Mutating a nanobody against a VOC family protein from Bacillaceae

Target sequence, possibly one domain of the protein: METKTQDIIKSKINTVFIHVTDLKRAVDWYADTLGFSVDQEEYKALNDLPVYTFQMGETSLSLDAHKFDDSFVFKPAPHPVCNIHCEDIYKAHEMLKDKKVEILSDVIDLGDLAFFNIKDMDGNVLMMCNG

Starting nanobody, numbered sequentially like the target rather than by an antibody scheme: QVQLQESGGGLVQAGGSLRLSCAASGRILKILLAAWFRQTPGKEREFVAAIVLIRGSTLYADSVKGRLTISRGNAKNTVSLQMNVLKPDDTAVYYCAAKIVIDNTARLYWGQGTQVTVSS

This is the structural model for those sequences.
């Protein structure tokens, strides 16, 4: 029986990890700033949990504070960790500017694709993109 | 539709052991995280242990490190808590919780709890 790579390693991303310094602060920021939905029962337990996961179809975004991991040293991600979809990139830029988000550029418009980068509350870089 | 059922609780002498089990049933796509909490009357629920399935790691409250072990159970969608060197202070109702994906969303579900009583 020949086992091919694609039978074992699948072309899909299960989760994107974003390291954060404080889980409750991070969940609040992503919910309030980017509009992500929050499970209220899990929110009540945030002080006791090391990770909060936003399920987005088959892929998820996981905020990871590494609580109870004394070996963990936080460093903000200097590159765009992921590409977050915006239906209207110019409105997204304006909304985030009004929310005092650290925006790293004007909208870079390439025609069929436009984007800009931001920093979250811990300095992790995220890409906001219409495609 | 989704149900969590704890089992394995009971009465044990100090220094003894118990193994708790939590089985999830229903239409489950996957479990992202499972945890054990405990509660004594008149106190707030206390975190005990978690297994973070999306990261492949385990976490423990300081009060139970080295004595309790959370792991996947033998059956599908089952999580276990091995409890060793039990102390009277471990007496509580133990609750299983799990963040479970059904469709494109995930929710935290709770079991009904199982009593652990450690006599001196």
């Amino acid at each position: 029986m020949e086992t091919k790579t694609q039978d074992i390693i699948k072309s899909k991303i299960n989760t994107v990890f974003i390291h954060v310094t404080d889980l409750k602060r991070a969940v609040d920021w992503y919910a309030d700033t980017l509009g992500f939905s929050v499970d209220q029962e899990e929110y009540k337990a945030l002080n006791d949990l090391p990770v909060y996961t936003f399920q987005m179809g088959e892929t998820s975004l996981s905020l990871d504070a590494h609580k109870f991991d004394d070996s963990f040293v936080f460093k903000p991600a200097p590159h765009p960790v992921c590409n977050i979809h915006c239906e209207d990139i110019y409105k997204a830029h304006e909304m985030l500017k009004d929310k005092k988000v650290e925006i790293l550029s004007d909208v870079i418009d390439l025609g069929d694709l436009a984007f800009f980068n931001i920093k979250d509350m811990d300095g992790n870089v995220l890409m906001m993109c219409n495609g | 539709q989704v149900q969590l059922q704890e089992s394995g609780g009971g009465l044990v002498q100090a220094g003894g052991s118990l193994r708790l089990s939590c089985a999830a049933s229903g239409r489950i796509l996957k479990i992202l995280l499972a945890a054990w909490f405990r509660q004594t009357p008149g106190k707030e629920r206390e975190f005990v242990a978690a297994i973070v399935l999306i990261r492949g790691s385990t976490l423990y409250a300081d009060s139970v490190k080295g004595r309790l072990t959370i792991s996947r159970g033998n059956a599908k969608n089952t999580v276990s808590l091995q409890m060793n060197v039990l102390k009277p202070d471990d007496t509580a109702v133990y609750y299983c919780a799990a963040k479970i994906v059904i469709d494109n969303t995930a929710r935290l579900y709770w079991g009904q709890g199982t009593q652990v009583t450690v006599s001196s």

All structures and binding outcomes here are computational estimates, and none has been measured.

1. Q: Suppose binder Leu108, in CDR3, is mutated to Phe. Is the result predicted to be a poorer binder than the starting design?
A: No, a far better one, and it becomes the parent, the design on which further mutations are made. Leu108 rests against target Glu42, with a backbone hydrogen bond to Asp39. Phe keeps both and also reaches target Glu41 and Leu49, so its broad ring probably covers this patch more fully. Nearby, binder Asn104 gains a backbone-to-backbone hydrogen bond with target Gly57.

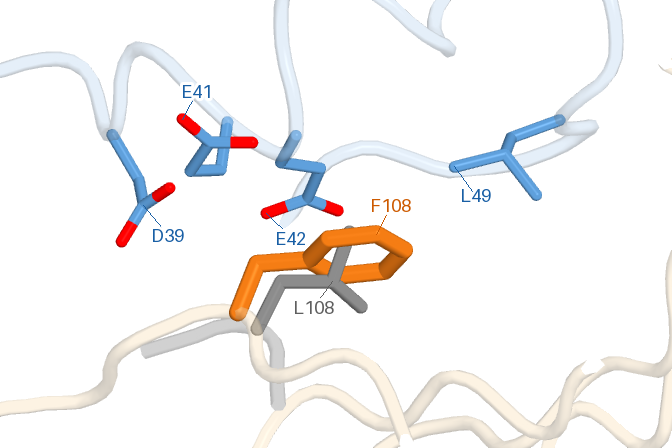
Leu108 to Phe, with the old side chain in gray, the new one in orange, and target Asp39, Glu41, Glu42 and Leu49 in blue. The close-ups each come from a single predicted structure, whose polar contacts are dashed; a bond that most other predictions lack is treated as absent in the text.

2. Q: Does predicted binding rise after binder Asn104, in CDR3, is mutated to Ala?
A: No, it stays about level, and the parent is kept. Ala gives up the packing against target loop residue Gly57 but retains the hydrogen bond between their backbones. The Asn side chain seems to add little.

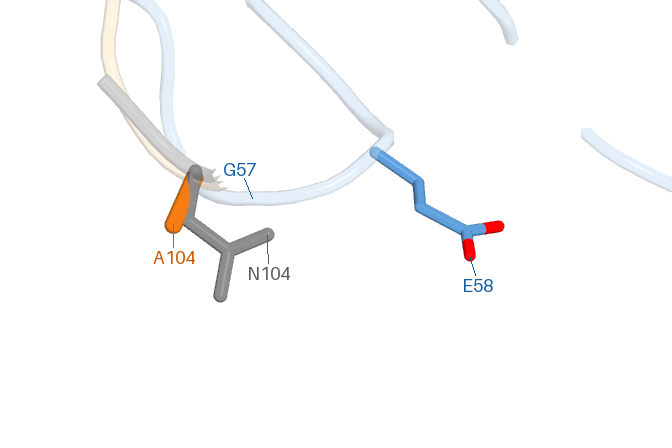
Asn104 to Ala, beside target Gly57 and Glu58.

3. Q: Does Ala35 to Gly, in CDR1, give the binder better predicted affinity than the parent has?
A: No, poorer predicted affinity, so Ala stays. Ala35 only grazes target Leu49, and Gly makes no lasting contact, although binder Ile54 now meets target Thr15. Losing the methyl group may leave a small gap or loosen the binder's backbone.

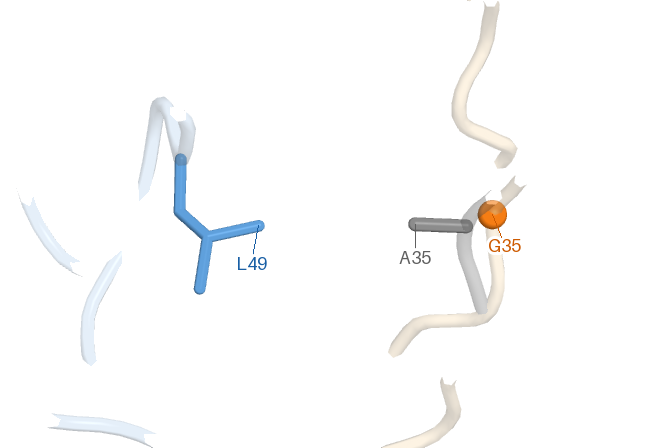
Ala35 to Gly, with target Leu49.

4. Q: Suppose binder Arg107, in CDR3, becomes Asn. Is a poorer binder expected?
A: No, one about as good as before, and the parent stands. Either residue makes only glancing contact with target Asp39. Arg forms no salt bridge with that acid in the model, which may be why its charge is dispensable.

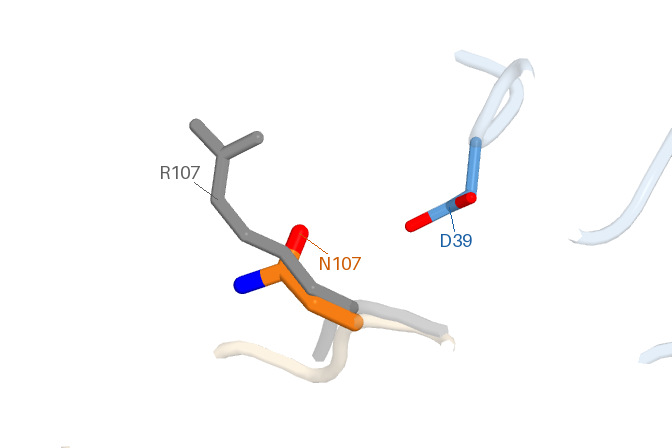
Arg107 to Asn, near target Asp39.

5. Q: Does computed binding rise after binder Arg55, in CDR2, is mutated to Lys?
A: Yes, it rises, and this design becomes the parent. Lys keeps Arg's contact with target Phe17, its salt bridge to Asp64 and its hydrogen bond to His66, but no longer packs against that histidine. Binder Leu33 also gains contact with target Pro50. The slimmer positive side chain may fit more easily here, though the contacts do not clearly explain the gain.

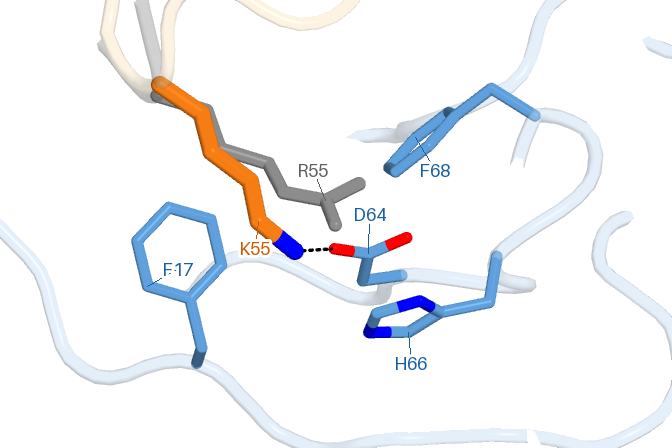
Arg55 to Lys, among target Phe17, Asp64, His66 and Phe68.

6. Q: Do Ser57 to Thr in CDR2, with Lys99 to Gln and Thr105 to Lys in CDR3, give the binder better predicted affinity than the parent has?
A: No, far poorer predicted affinity, and none is kept. Before and after, binder position 57 has no stable contact and position 105 only brushes target Gln55. Gln99 keeps the hydrogen bond to the backbone of target Thr53 and leans on that residue, but loses Lys's packing and salt bridge with target Glu42. Binder Phe108 leaves target Glu41 and moves its backbone hydrogen bond from Asp39 to Glu42. Binder Ala106 parts from target Gln55, while binder Ile54 meets target Thr53. The lost charge pair is a plausible cause, but this step cannot separate the mutations.

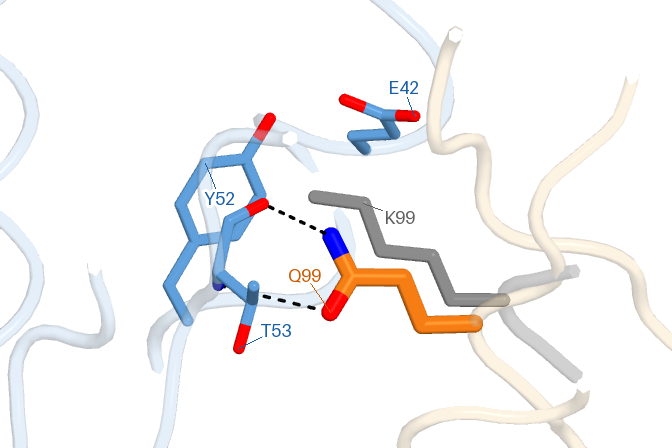
Lys99 to Gln in the combined variant, with target Glu42, Tyr52 and Thr53.

7. Q: Suppose the binder carries Lys99 to Gln alone. Is it predicted to bind more poorly than the parent?
A: Yes, more poorly, so Lys stays. Gln still lies against target Glu42 and bonds to the Thr53 backbone, but a neutral hydrogen bond replaces the salt bridge to Glu42. Binder Ala106 again loses target Gln55. This suggests that the positive charge matters. The drop is smaller than in step 6, so the other mutations probably added to that loss.

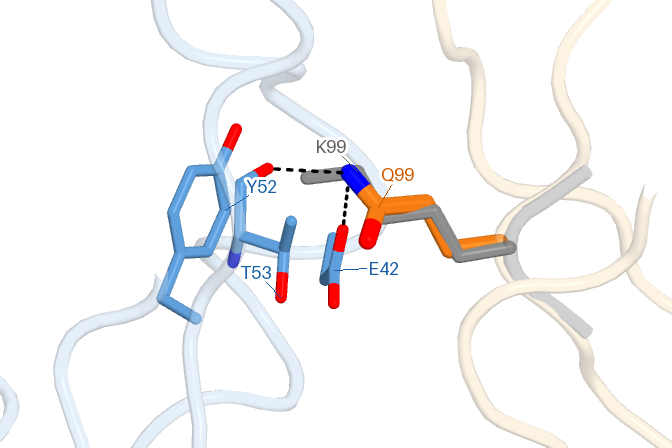
Lys99 to Gln alone, with target Glu42, Tyr52 and Thr53.

8. Q: Does predicted binding rise after the binder takes Leu32 to Ile in CDR1, Ala50 to Val in CDR2 and Arg107 to Lys in CDR3?
A: Yes, it rises, and all three pass into the parent. Ala50 hardly reaches target Pro50, whereas Val sits against both Leu49 and Pro50, a nonpolar stretch of loop suited to its extra methyl groups. Binder position 32 still rests on target Thr53, and position 107 still skims target Asp39. Binder Leu33 loses target Pro50, and binder Phe108 loses target Leu49. Val50 shows the clearest new contact, but no mutation can be credited alone.

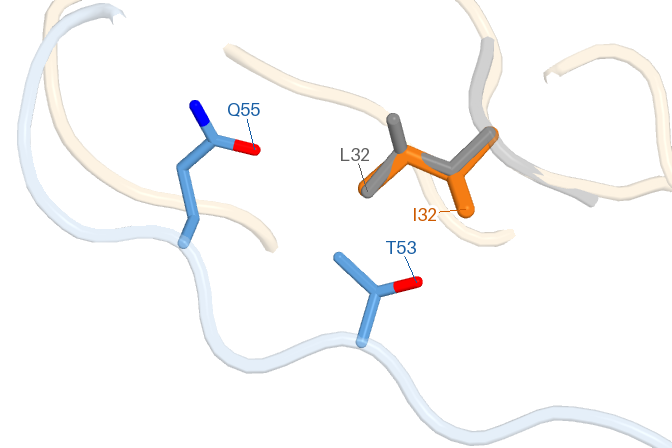
Leu32 to Ile, beside target Thr53 and Gln55.

9. Q: Does Asn104 to Gly, in CDR3, give the binder better modelled affinity than the parent has?
A: No, about equal modelled affinity, and Asn remains. In this parent Asn104 lies against target Gly57, and Gly substitutes a hydrogen bond between the backbones. As with Ala, the main chain appears to be enough.

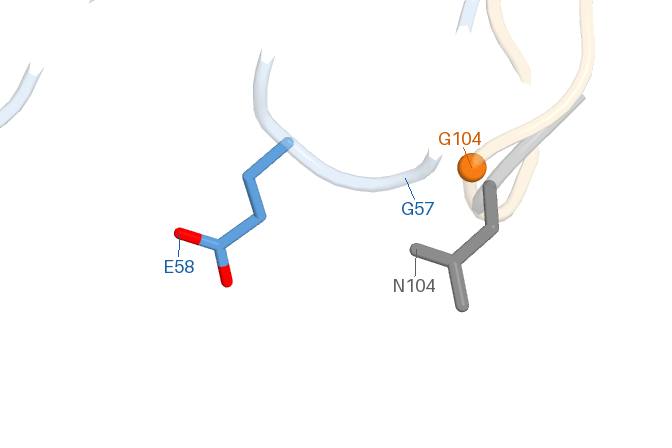
Asn104 to Gly, beside target Gly57 and Glu58.

10. Q: Suppose binder Lys99, in CDR3, becomes Trp. Is a poorer binder predicted?
A: Yes, a far poorer one, and the mutation is dropped. The variant cannot be placed reliably on the target, so its contacts are unknown. Trp cannot replace Lys's salt bridge with target Glu42, and its bulky rings may not fit beside target Thr53.

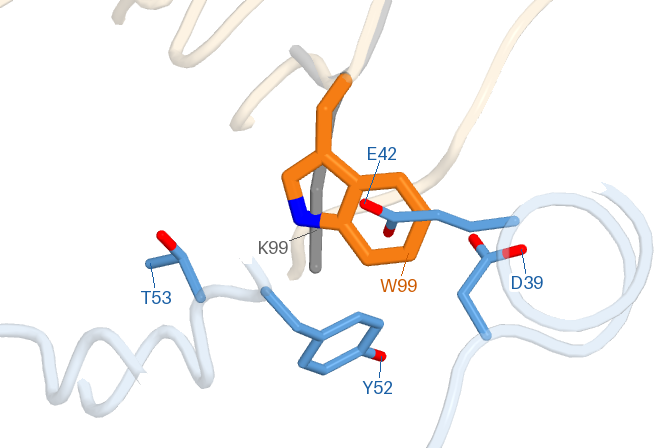
Lys99 to Trp, laid onto the parent's pose, with target Asp39, Glu42, Tyr52 and Thr53.

11. Q: Does computed binding rise after binder Val50, in CDR2, is mutated to Pro?
A: No, it falls steeply, so Val stays. Pro keeps contact with the target's own Pro50 but trades target Leu49 for Phe68, and binder Val52 and Leu59 both come away from target Pro50. Binder Phe47, Ile54 and Phe108 gain target Phe68, Thr15 and Leu49 respectively, without making up the loss. Proline restricts the backbone and lacks an amide hydrogen, so it may distort this part of the binder.

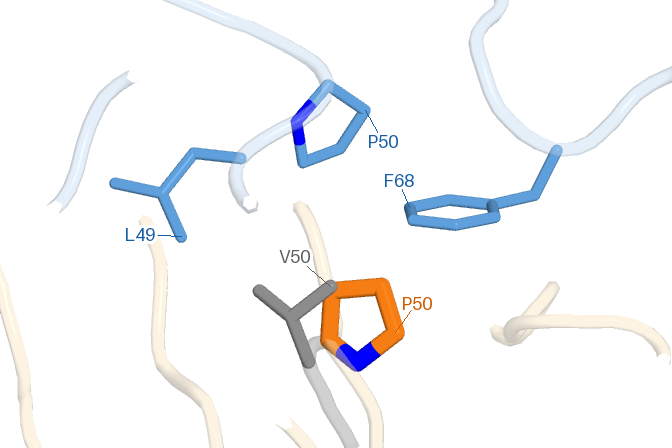
Val50 to Pro, with target Leu49, Pro50 and Phe68.

12. Q: Do Ile31 to Pro and Ile32 to Leu in CDR1, with Lys55 to Phe in CDR2, give the binder better predicted affinity than the parent has?
A: No, poorer predicted affinity, and the parent is unchanged. Binder position 31 has no lasting contact either way, and position 32 stays on target Thr53. Phe55 still meets target Phe17 but cannot form the salt bridge with Asp64, and binder Val52 shifts from target Pro50 to Phe68. The missing charge may be responsible, though an effect of the CDR1 mutations cannot be excluded.

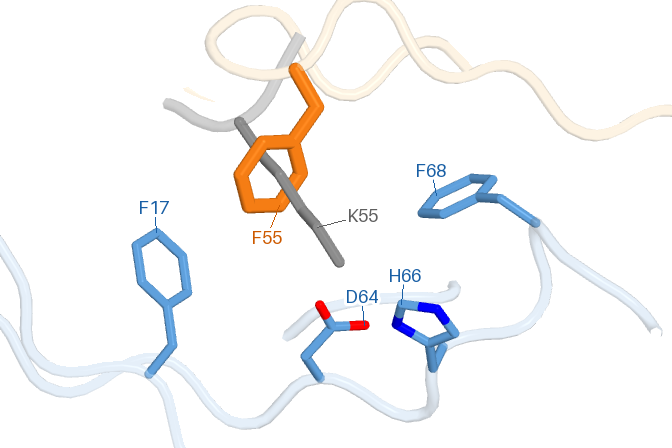
Lys55 to Phe, among target Phe17, Asp64, His66 and Phe68.

13. Q: Suppose binder Thr58, in CDR2, becomes Pro. Is binding expected to weaken?
A: Yes, it is expected to weaken, and Thr is kept. Only a faint touch on target Phe68 disappears, which hardly explains the result. Proline may instead strain the backbone that positions its neighbors.

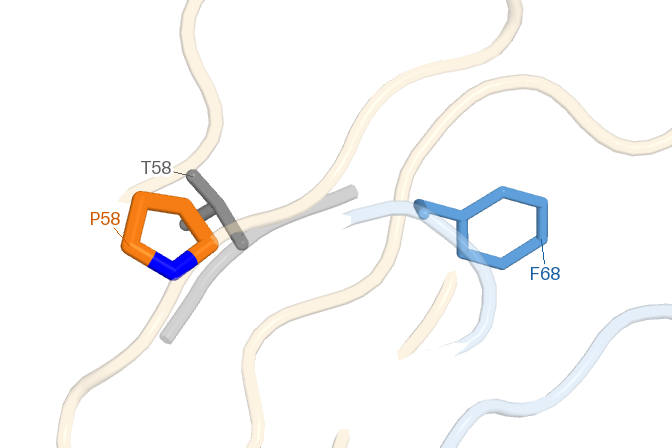
Thr58 to Pro, near target Phe68.

14. Q: Does predicted binding rise after binder Val52, in CDR2, is mutated to Met?
A: No, it falls, and Val remains. Both side chains sit against target Pro50 and Val51, so the contacts offer no explanation. Compact, branched Val may simply fit better than long, flexible Met.

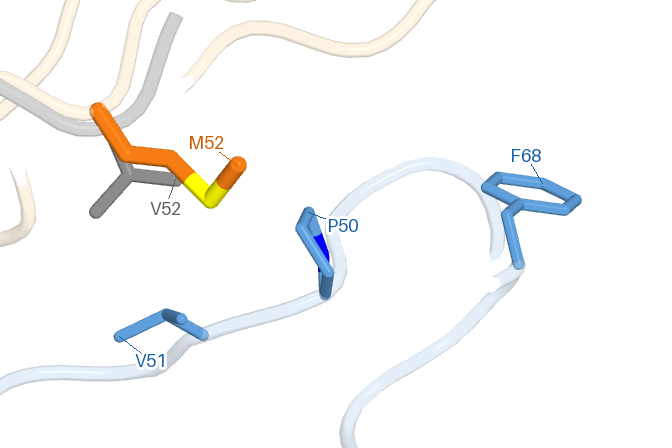
Val52 to Met, with target Pro50, Val51 and Phe68.

15. Q: Does Phe108 to Tyr, in CDR3, give the binder better computed affinity than the parent has?
A: No, far poorer computed affinity, so Phe stays. Phe lies along target Glu41 and Glu42, with its backbone bonded to Asp39, while the Tyr variant yields no dependable model of the complex. The added hydroxyl may lack room or be costly to bury, but no contacts are available to check this.

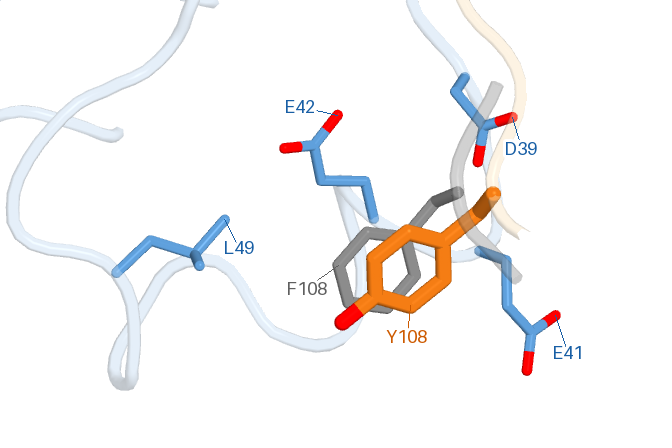
Phe108 to Tyr, with target Asp39, Glu41, Glu42 and Leu49.

16. Q: Suppose the binder carries Ile32 to Phe in CDR1 and Ser57 to Gly in CDR2, along with Phe108 to Tyr. Is it predicted to bind more poorly than the parent?
A: Yes, far more poorly, and none is kept. Tyr108 contacts target Glu42 and Leu49 but lacks Phe's packing on Glu41 and backbone bond to Asp39. Binder Phe32 stays on target Thr53, while binder Gly57 only grazes target Phe68, which Ser rests against in this parent. Binder Phe37 loses target Asp48, and binder Ala106 loses target Gln55. Step 15 suggests that Tyr alone could cause such a drop, leaving the other mutations' effects unknown.

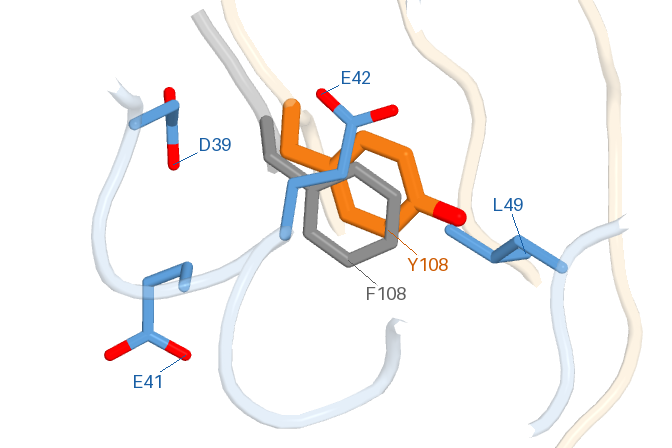
Phe108 to Tyr in the combined variant, with target Asp39, Glu41, Glu42 and Leu49.

The best design overall comes from step 8 and carries Leu32 to Ile, Ala50 to Val, Arg55 to Lys, Arg107 to Lys and Leu108 to Phe. It is predicted to bind far better than the starting design, and its interface is modelled with confidence.

Final sequence: QVQLQESGGGLVQAGGSLRLSCAASGRILKIILAAWFRQTPGKEREFVAVIVLIKGSTLYADSVKGRLTISRGNAKNTVSLQMNVLKPDDTAVYYCAAKIVIDNTAKFYWGQGTQVTVSS

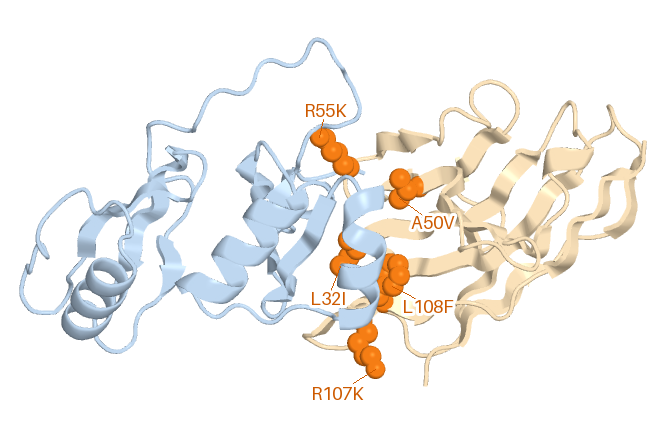
The whole final complex, with the target in pale blue, the binder in pale orange and the side chains that differ from the start as orange spheres.

Q: What does this target want from a binder?
A: The predictions favor Phe at binder position 108, against the target helix at Glu41 and Glu42, and positive side chains opposite the target's acids. Binder Lys99 pairs with target Glu42, and binder Lys55, preferred over Arg, pairs with target Asp64 beside Phe17. They also favor compact nonpolar residues over target Leu49, Pro50 and Val51, supplied by binder Val50 and Val52, although Val50's gain over Ala is seen only together with Ile32 and Lys107.

In the rest of the modelled interface, binder framework residues Phe37 and Phe47 meet target Asp48, and binder Ile32 meets target Thr53. Binder Ile54 touches target Phe17, binder Ser57 and Leu59 lie against target Phe68, and binder Val101 and Ala106 cover target Gln55. Binder position 104 tolerates Ala or Gly, and position 107 tolerates Asn in place of Arg.

On the binder, the predictions argue against Tyr at 108, Gln or Trp at 99, Pro at 50 or 58, Met at 52 and Gly at 35. Less certainly, they also argue against removing the charge at 55.